Mutating a nanobody against a bacterial HigA antidote protein

A lone phenylalanine is the only aromatic residue in the site considered here, on a bacterial addiction module antidote protein of the HigA family. The rest of the site mixes aliphatic and charged helical residues with the loop that begins the chain.

Target sequence: MRPIAIHPGEILKEEFMVPLSITAYALAKHTGMQQTAIGEIIKGKRGITADTAIRLGLFFDMSAEFWMNVQARYNLDELADAYAKNKKPVVTPYARIAPAAA

Starting nanobody: QVQLVESGGGLVQPGGSLRLSCAASGFPMRLNAMSWVRQAPGEGFEWVSSIFSKRIKKDGDSAKGRFTTSRDDAKNTLYLQMSNLQPEDTGVYYCATQNFLRFRGDFDSWGQGTQVTVSS

Predicted structure:
């Protein structure tokens, strides 16, 4: 059973910006990010980079790692769904190619 | 120590309603995804619903239109309001969490489950 995928932009909007009444304009002003980048993130069209994670962590006084982990989980879950519908990569585990013990 | 304890299950007639609760302890529920998962007798697990917040919810096909998932972060409690229950809803209902600080392909913690039985 797979957990659901949650885009970090949805969390940013719904759990931080909305409850604190912070606009994309205000967030851009105080983090030094472009407002268009924030807009794309909250719409789920752009992911969170390490730079973005650090800026959000500083602004909201929280771990940048939180943002990176949410992004990483989203990327893996979204791609796993795509692979279930389409051809997935064929990868041979190292254990199958490792030399046998002498 | 993380603990998840479900309650509120029982026996109901078809068309009836139940409200399940999941008390979480050992971690704050805020900023963690919480899910309901069920297992019918002799079958695998079925995802019922997930909630990150009152604004971020996802429902499985079996839950749409009949079940409402909610959470109370102050009480650290997850809820599932079930209505119009049918015999195929019979099973053990589990709550589960995923921790975004450690990536895993599965849920990080599970409760013991609460039995829901719908029979005429």
């Amino acid at each position: 059973m797979r957990p659901i995928a949650i885009h970090p932009g949805e969390i940013l909007k719904e759990e931080f910006m909305v409850p604190l009444s912070i606009t994309a304009y205000a967030l851009a002003k105080h983090t030094g990010m472009q407002q268009t980048a924030i807009g794309e993130i909250i719409k789920g069209k752009r992911g969170i980079t390490a730079d973005t994670a650090i800026r959000l962590g500083l602004f909201f006084d929280m771990s940048a790692e939180f943002w990176m982990n949410v992004q990483a989980r989203y990327n893996l879950d979204e791609l796993a769904d795509a692979y279930a519908k389409n051809k997935k990569p064929v990868v041979t585990p190292y254990a199958r190619i490792a030399p046998a013990a002498a | 120590q993380v603990q998840l304890v479900e309650s509120g299950g029982g026996l109901v007639q078809p068309g009836g309603s139940l409200r399940l609760s999941c008390a979480a302890s050992g971690f704050p529920m805020r900023l963690n995804a919480m899910s309901w998962v069920r297992q019918a007798p002799g079958e695998g697990f079925e995802w019922v619903s997930s909630i990150f917040s009152k604004r971020i919810k996802k429902d499985g096909d079996s839950a749409k239109g009949r079940f409402t998932t909610s959470r109370d972060d102050a009480k650290n409690t997850l809820y599932l309001q079930m209505s119009n229950l049918q015999p195929e809803d019979t099973g053990v209902y589990y709550c589960a969490t995923q921790n975004f600080l450690r990536f895993r392909g599965d849920f990080d913690s599970w409760g013991q489950g609460t039995q829901v039985t719908v029979s005429s």

Target and binder are modelled together, so every structure and binding outcome is a prediction rather than a measurement. Numbering is sequential along each chain, not by an antibody scheme. Mutations are always in the binder, and each variant is compared with the reference, the best design so far. The first reference is the starting nanobody, which has no reliably modelled position on the target.

Adding serine 50 to glutamate and isoleucine 56 to lysine, both in CDR2, should make predicted binding weaker. The binder is not placed reliably with or without the new charges, so no contacts explain the decline. Both mutations are dropped.

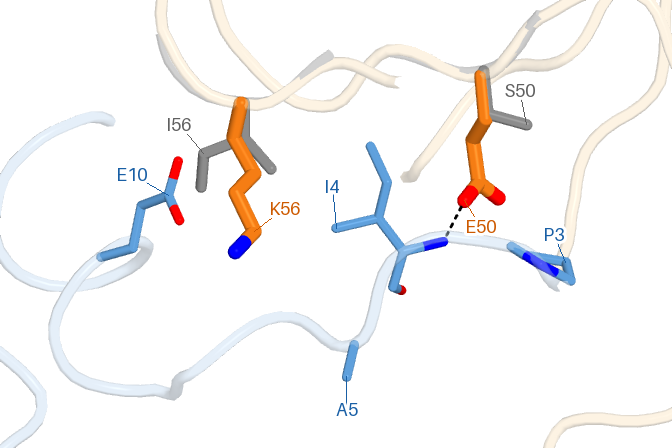
Isoleucine 56 to lysine and serine 50 to glutamate near target Pro3, Ile4 and Glu10, with the old binder overlaid on the new pose, old side chains gray, new ones orange and target residues blue. These views use one predicted model apiece and draw its polar contacts as dashes; the description keeps to bonds found in a majority of the models.

Basically, pairing serine 50 to isoleucine with phenylalanine 100 to leucine, in CDR3, leaves predicted binding where it was. The binder's position remains uncertain, and the starting design stays the reference.

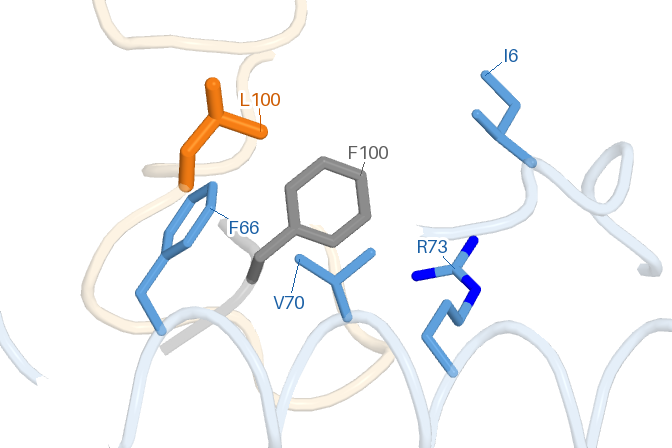
Phenylalanine 100 to leucine, with target Ile6, Phe66, Val70 and Arg73.

In the variant with phenylalanine 100 to leucine and phenylalanine 107 to tyrosine, the binder's predicted hold on the target is stronger. A credible pose emerges, with binder Leu100 grazing target Ile6, Asn69, Val70 and Arg73, and binder Tyr107 resting on target Met1 and Pro3. Tyrosine keeps a flat ring and adds a hydroxyl, which may suit a partly exposed chain end. Neither mutation is tested alone, and both enter the reference.

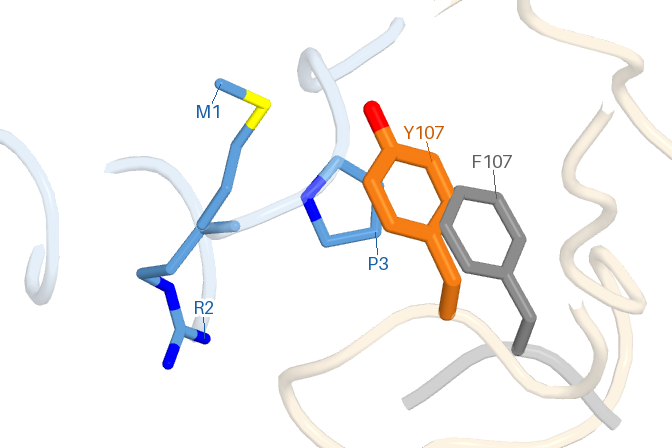
Phenylalanine 107 to tyrosine, with target Met1, Arg2 and Pro3.

The complex with a binder bearing isoleucine 56 to methionine and tyrosine 107 to leucine is predicted to be far looser than with the reference. Binder Ile56 had packed against target Ile6, Glu10, Ile11 and Glu14, and Tyr107 against target Met1 and Pro3; now the pose is uncertain again. Both replacements are hydrophobic, which suggests that shape matters at one or both positions. The reference stands.

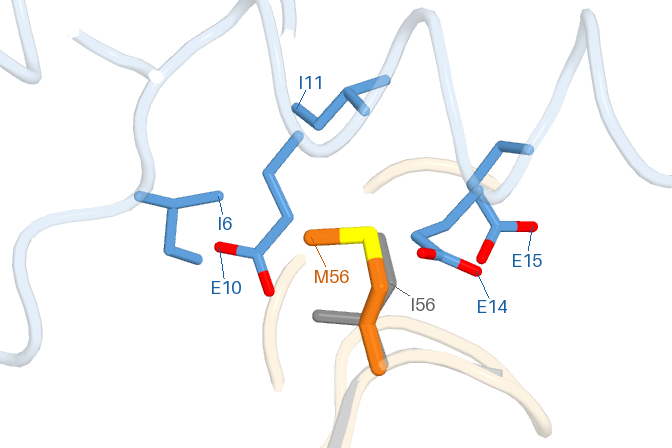
Isoleucine 56 to methionine, with target Ile6, Glu10, Ile11, Glu14 and Glu15.

Glycine 105 to serine, in CDR3: a probable wash for predicted binding. The glycine's backbone hydrogen bond to target Arg2 gives way to light contact with target Met1, Arg2 and Pro3, while binder Phe103 gains packing on target Asn69. These changes may offset each other, and the serine is not kept.

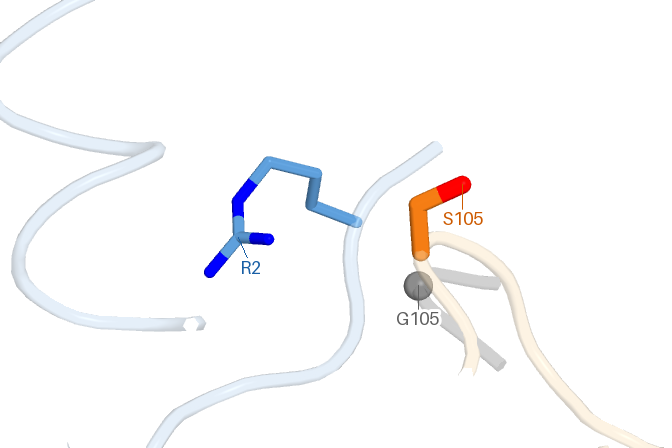
Glycine 105 to serine, with target Arg2.

Adding serine 53 to glycine, in CDR2, should make predicted binding tighter. The serine had packed on and hydrogen-bonded to target Glu15, which the glycine only brushes. Its neighbors take over: binder Phe52 gains packing on target Ile11 and Glu15, and the backbone of binder Lys54 bonds to Glu15, although binder Ile56 leaves target Ile6. Glycine's small size and flexibility plausibly let the loop settle against the helix, so giving up one bond can pay. The mutation joins the reference.

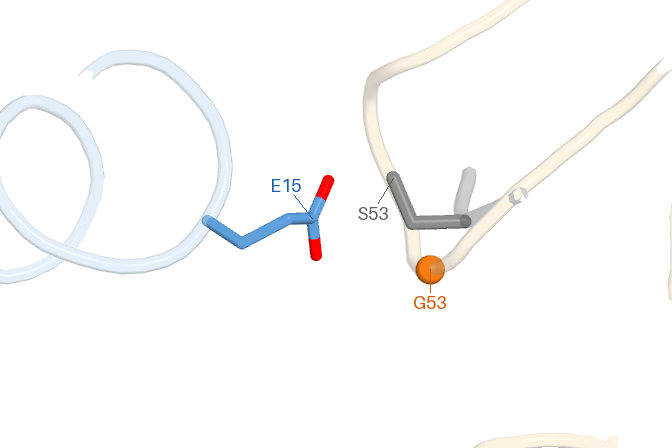
Serine 53 to glycine, with target Glu15.

Basically, alanine 33 to tyrosine, in CDR1, together with arginine 55 to threonine pushes predicted binding downward. Binder Tyr33 packs on target Pro3, Ile6 and Arg73, where alanine only skimmed Ile6. But binder Arg55 had formed a salt bridge and a hydrogen bond with target Glu14 and lain along Val18 and Pro19, whereas the short, neutral threonine bonds only to target Glu15. Binder Gln98 also loses its bond to the backbone of target Ile4. The new packing apparently cannot cover these losses, and the pair is dropped.

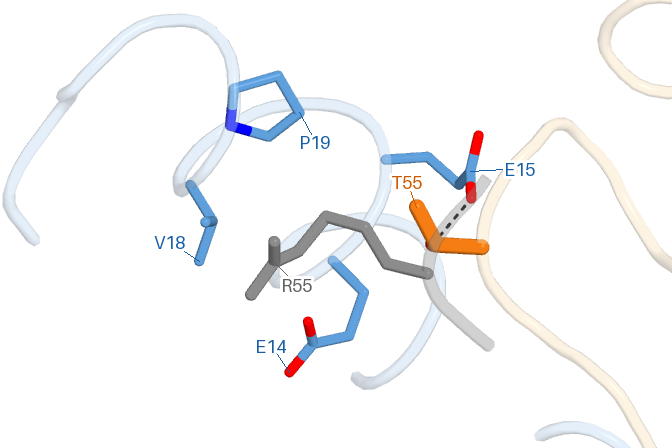
Arginine 55 to threonine, with target Glu14, Glu15, Val18 and Pro19.

In the phenylalanine 52 to threonine variant, the predicted hold on the target is far weaker. The ring had packed against target Ile11 and Glu15, while threonine scarcely reaches target Ile6 and Glu15. This single mutation suggests that the patch needs a large nonpolar partner. Phenylalanine stays.

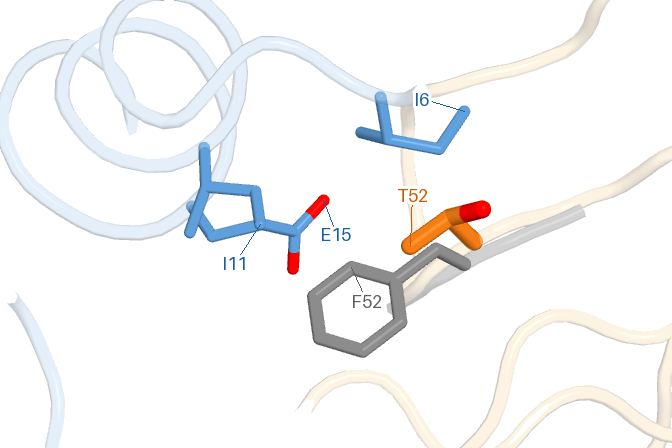
Phenylalanine 52 to threonine, with target Ile6, Ile11 and Glu15.

The complex with a binder bearing phenylalanine 103 to tyrosine and arginine 104 to serine is expected to be tighter than with the reference. Either ring packs on target Arg73, Leu76 and Asp77, and neither residue at 104 makes lasting contact. Binder Ser50 gains packing on target Ile4, while binder Gly105 loses its bond to target Arg2. The contacts give no clear cause, though shedding a positive charge near the target's arginines might help. Both mutations are carried forward.

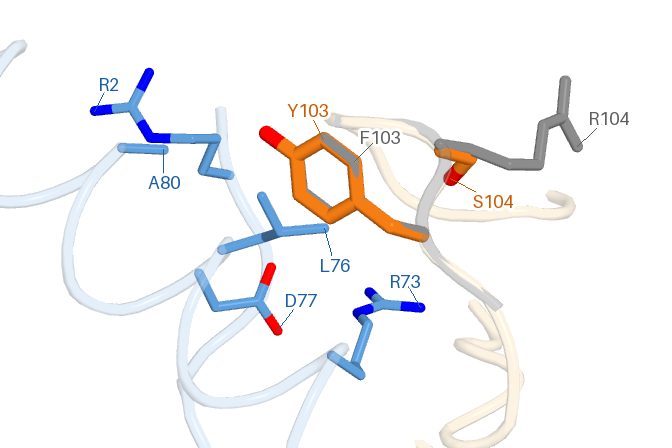
Phenylalanine 103 to tyrosine and arginine 104 to serine, with target Arg2, Arg73, Leu76, Asp77 and Ala80.

Serine 50 to isoleucine with serine 104 to aspartate: a probable large impairment of predicted binding. Binder Ile50 reaches target Ile6 as well as Ile4, and binder Asp104 makes no lasting contact. Binder Gly105 regains its bond to target Arg2, but binder Lys58 and Gln98 lose their contacts with target Ile4, and Leu101 leaves target Asn69. The bulkier isoleucine may crowd its neighbors, though the aspartate could contribute. Neither is kept.

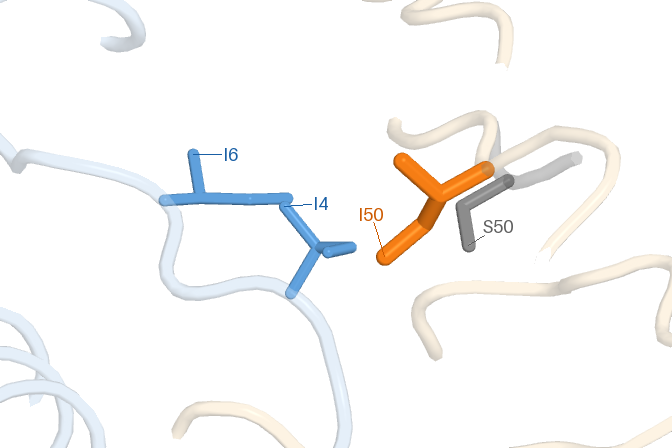
Serine 50 to isoleucine, with target Ile4 and Ile6.

Adding phenylalanine 52 to leucine and glutamine 98 to leucine should make predicted binding weaker. Binder Leu52 keeps target Ile11 but trades Glu15 for Ile6. Binder Leu98 keeps target Pro3 and reaches Arg73, yet has no amide to bond with the backbone of target Ile4. That may leave a backbone polar group unsatisfied, a common cost of making an interface greasier. The reference is unchanged.

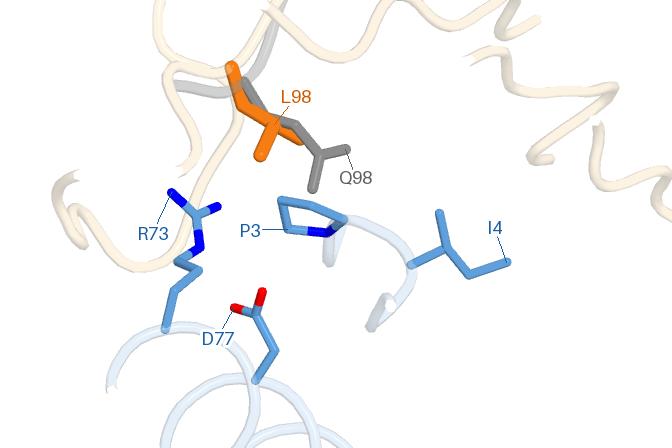
Glutamine 98 to leucine, with target Pro3, Ile4, Arg73 and Asp77.

Basically, serine 50 to proline with tyrosine 103 to glutamine pushes predicted binding sharply downward. Binder Pro50 still packs on target Ile4, but Gln103 only grazes target Arg73, where the ring had covered Arg73, Leu76 and Asp77. New contacts with target Met1 and Arg73 elsewhere do not compensate. The missing ring is a plausible cause, as is a proline straining the binder's strand. Both are discarded.

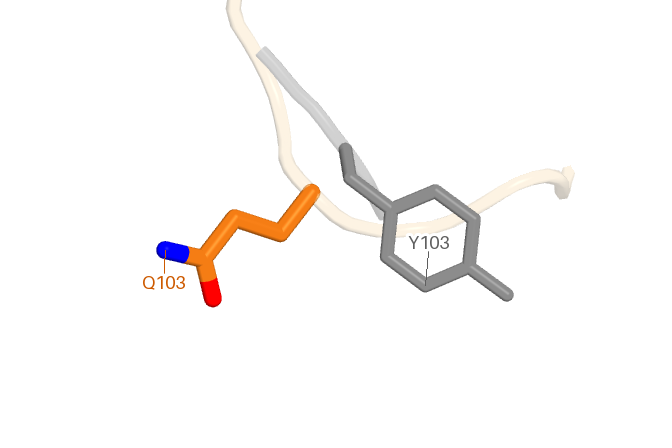
Tyrosine 103 to glutamine, with the old binder overlaid on the new pose and no target residue near enough to draw.

In the variant with glycine 53 to serine and tyrosine 107 to phenylalanine, the predicted hold is far weaker. Binder Ser53 recovers its hydrogen bond to target Glu15, but the backbones of binder Lys54 and Arg55 lose theirs, and Arg55 shifts its salt bridge from target Glu14 to Glu15. Binder Phe107 still packs on target Arg2 and Pro3 and adds Met1. The disturbed CDR2 loop fits the earlier benefit of glycine, though the lost hydroxyl may also count. The reference stands.

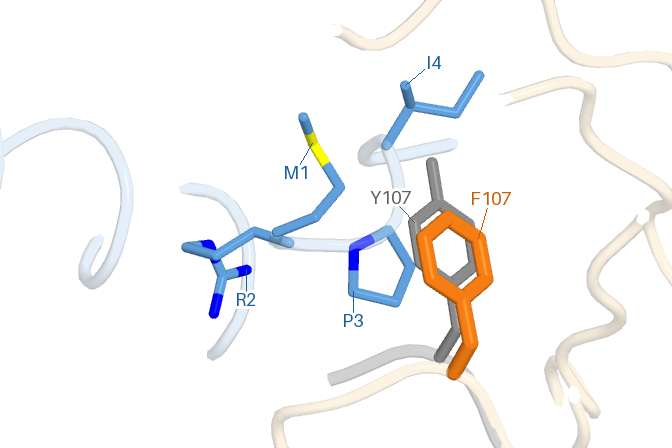
Tyrosine 107 to phenylalanine, with target Met1, Arg2, Pro3 and Ile4.

The complex with a binder bearing tyrosine 103 to glycine and tyrosine 107 to phenylalanine is predicted to be looser than with the reference. Binder Phe107 again covers the target's first three residues, while Gly103 gives up target Leu76 and Asp77 and only brushes Arg73. The lost packing is the more visible cost, but the two effects cannot be separated. Both tyrosines stay.

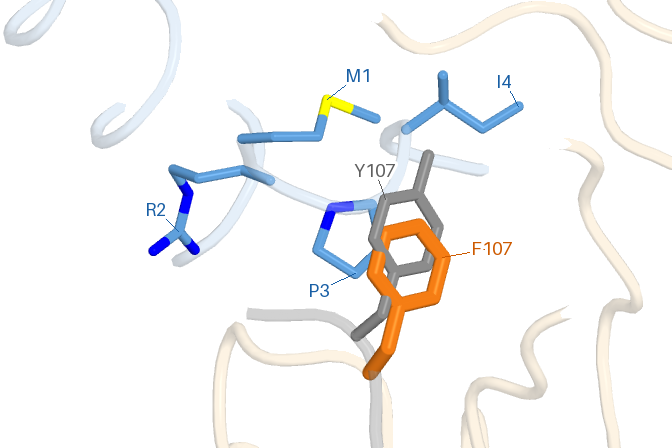
Tyrosine 107 to phenylalanine, beside target Met1 through Ile4.

Phenylalanine 52 to serine with arginine 55 to tyrosine: a probable severe impairment of predicted binding. The binder gives up both the ring on target Ile11 and Glu15 and the positive charge beside target Glu14, and can no longer be placed reliably. This agrees with the earlier losses at both positions, and the pair is dropped.

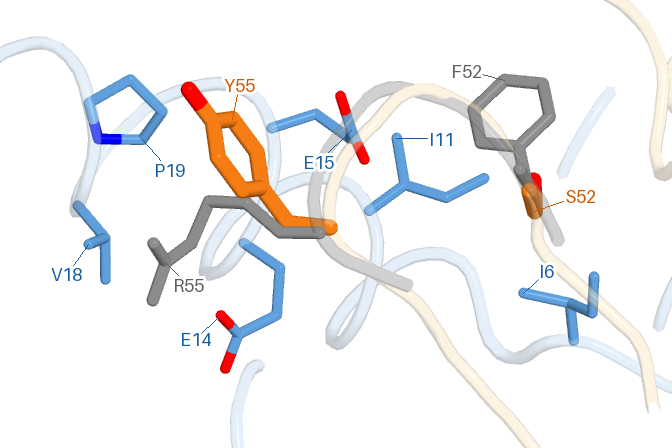
Arginine 55 to tyrosine and phenylalanine 52 to serine, with target Ile11, Glu14, Glu15, Val18 and Pro19.

Adding glycine 105 to proline should make predicted binding tighter. The glycine lightly touched target Arg2 and Pro3, and proline adds only a slight touch of Met1, while binder Tyr103 loses packing on target Asp77. These contacts do not explain the gain. Proline may stiffen CDR3 in a useful shape, which serine, neutral here earlier, would not do. It enters the reference.

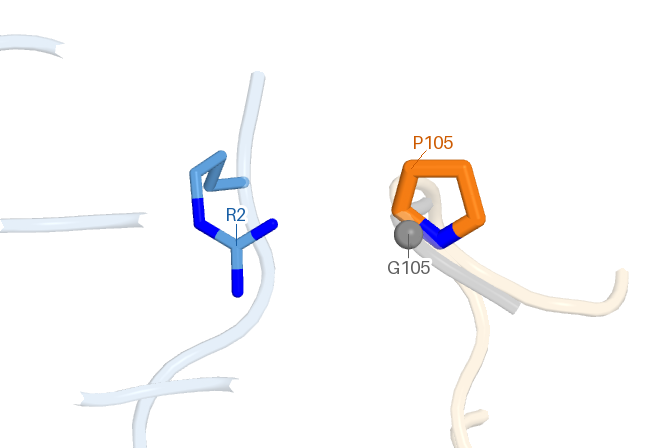
Glycine 105 to proline, with target Arg2.

Basically, tyrosine 103 to threonine with tyrosine 107 to tryptophan pushes predicted binding downward. Binder Trp107 keeps the packing on target Met1, Arg2 and Pro3 and adds a bond to the Met1 backbone. Binder Thr103, however, only skims target Arg73 and Leu76, and lacks the hydrogen bond that tyrosine makes to target Arg2 in the current reference. New binder backbone bonds to target Asn69 and Arg73 apparently do not make up for it. Neither mutation is kept.

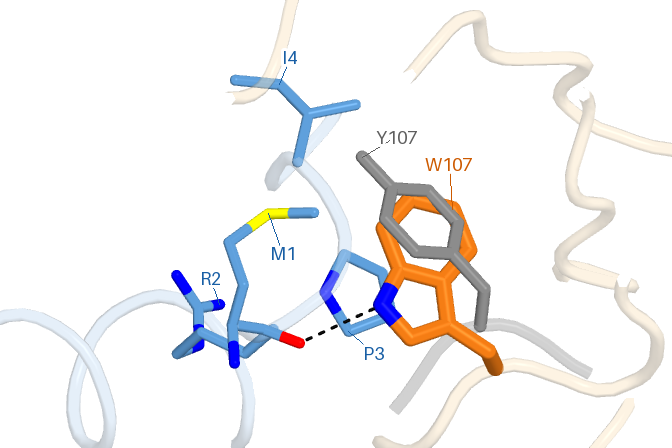
Tyrosine 107 to tryptophan, with target Met1, Arg2, Pro3 and Ile4.

In the variant with lysine 54 to glutamine and tyrosine 107 to threonine, the predicted hold is weaker. Binder Gln54 preserves the bond to target Glu15, as befits a contact made through the backbone. Binder Thr107 leaves target Met1, Arg2 and Pro3 and only grazes Arg73, and the binder's framework Phe45 also loses Met1. The uncovered chain end is the likelier cause, and the reference stays.

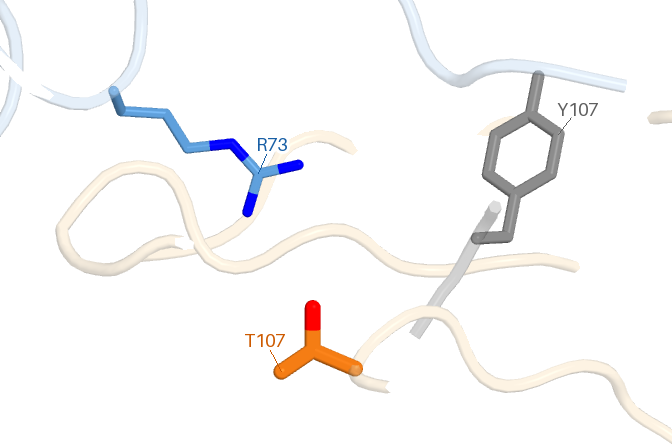
Lysine 54 is not the subject here; the view shows tyrosine 107 to threonine near target Arg73, with the old binder overlaid on the new pose.

The best design overall carries serine 53 to glycine, phenylalanine 100 to leucine, phenylalanine 103 to tyrosine, arginine 104 to serine, glycine 105 to proline and phenylalanine 107 to tyrosine. It is predicted to bind far better than the start, with moderate confidence in the modelled interface.

Final nanobody: QVQLVESGGGLVQPGGSLRLSCAASGFPMRLNAMSWVRQAPGEGFEWVSSIFGKRIKKDGDSAKGRFTTSRDDAKNTLYLQMSNLQPEDTGVYYCATQNLLRYSPDYDSWGQGTQVTVSS

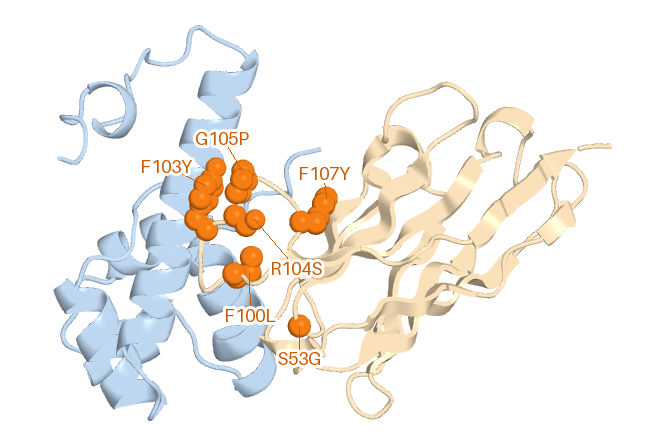
The whole final complex, with the target pale blue, the binder pale orange and side chains that differ from the start as orange spheres.

The predictions favor a binder that covers three parts of this target. On the helix carrying target Glu10 to Pro19, they favor a large nonpolar ring at binder 52 against Ile11, isoleucine at 56, glycine at 53, and the positive charges of Arg55 and Lys58 facing target Glu14 and Glu10. Along target Met1 to Ile4, they favor tyrosine at binder 107, a small residue at 50 and a glutamine at 98 that bonds to the target backbone, supported by framework Phe45 and Trp47. Around target Phe66, Arg73 and Leu76, they favor binder Leu101 and a ring at 103, with Leu100 on nearby target Ile6 and proline at binder 105.

The changes to avoid are shrinking the rings at binder 52, 103 and 107, removing the arginine at 55, adding bulk at 50 and disturbing backbone hydrogen bonds. Only the preferences at 52, 53 and 105 rest on single mutations; the others are inferred from paired mutations or modelled contacts.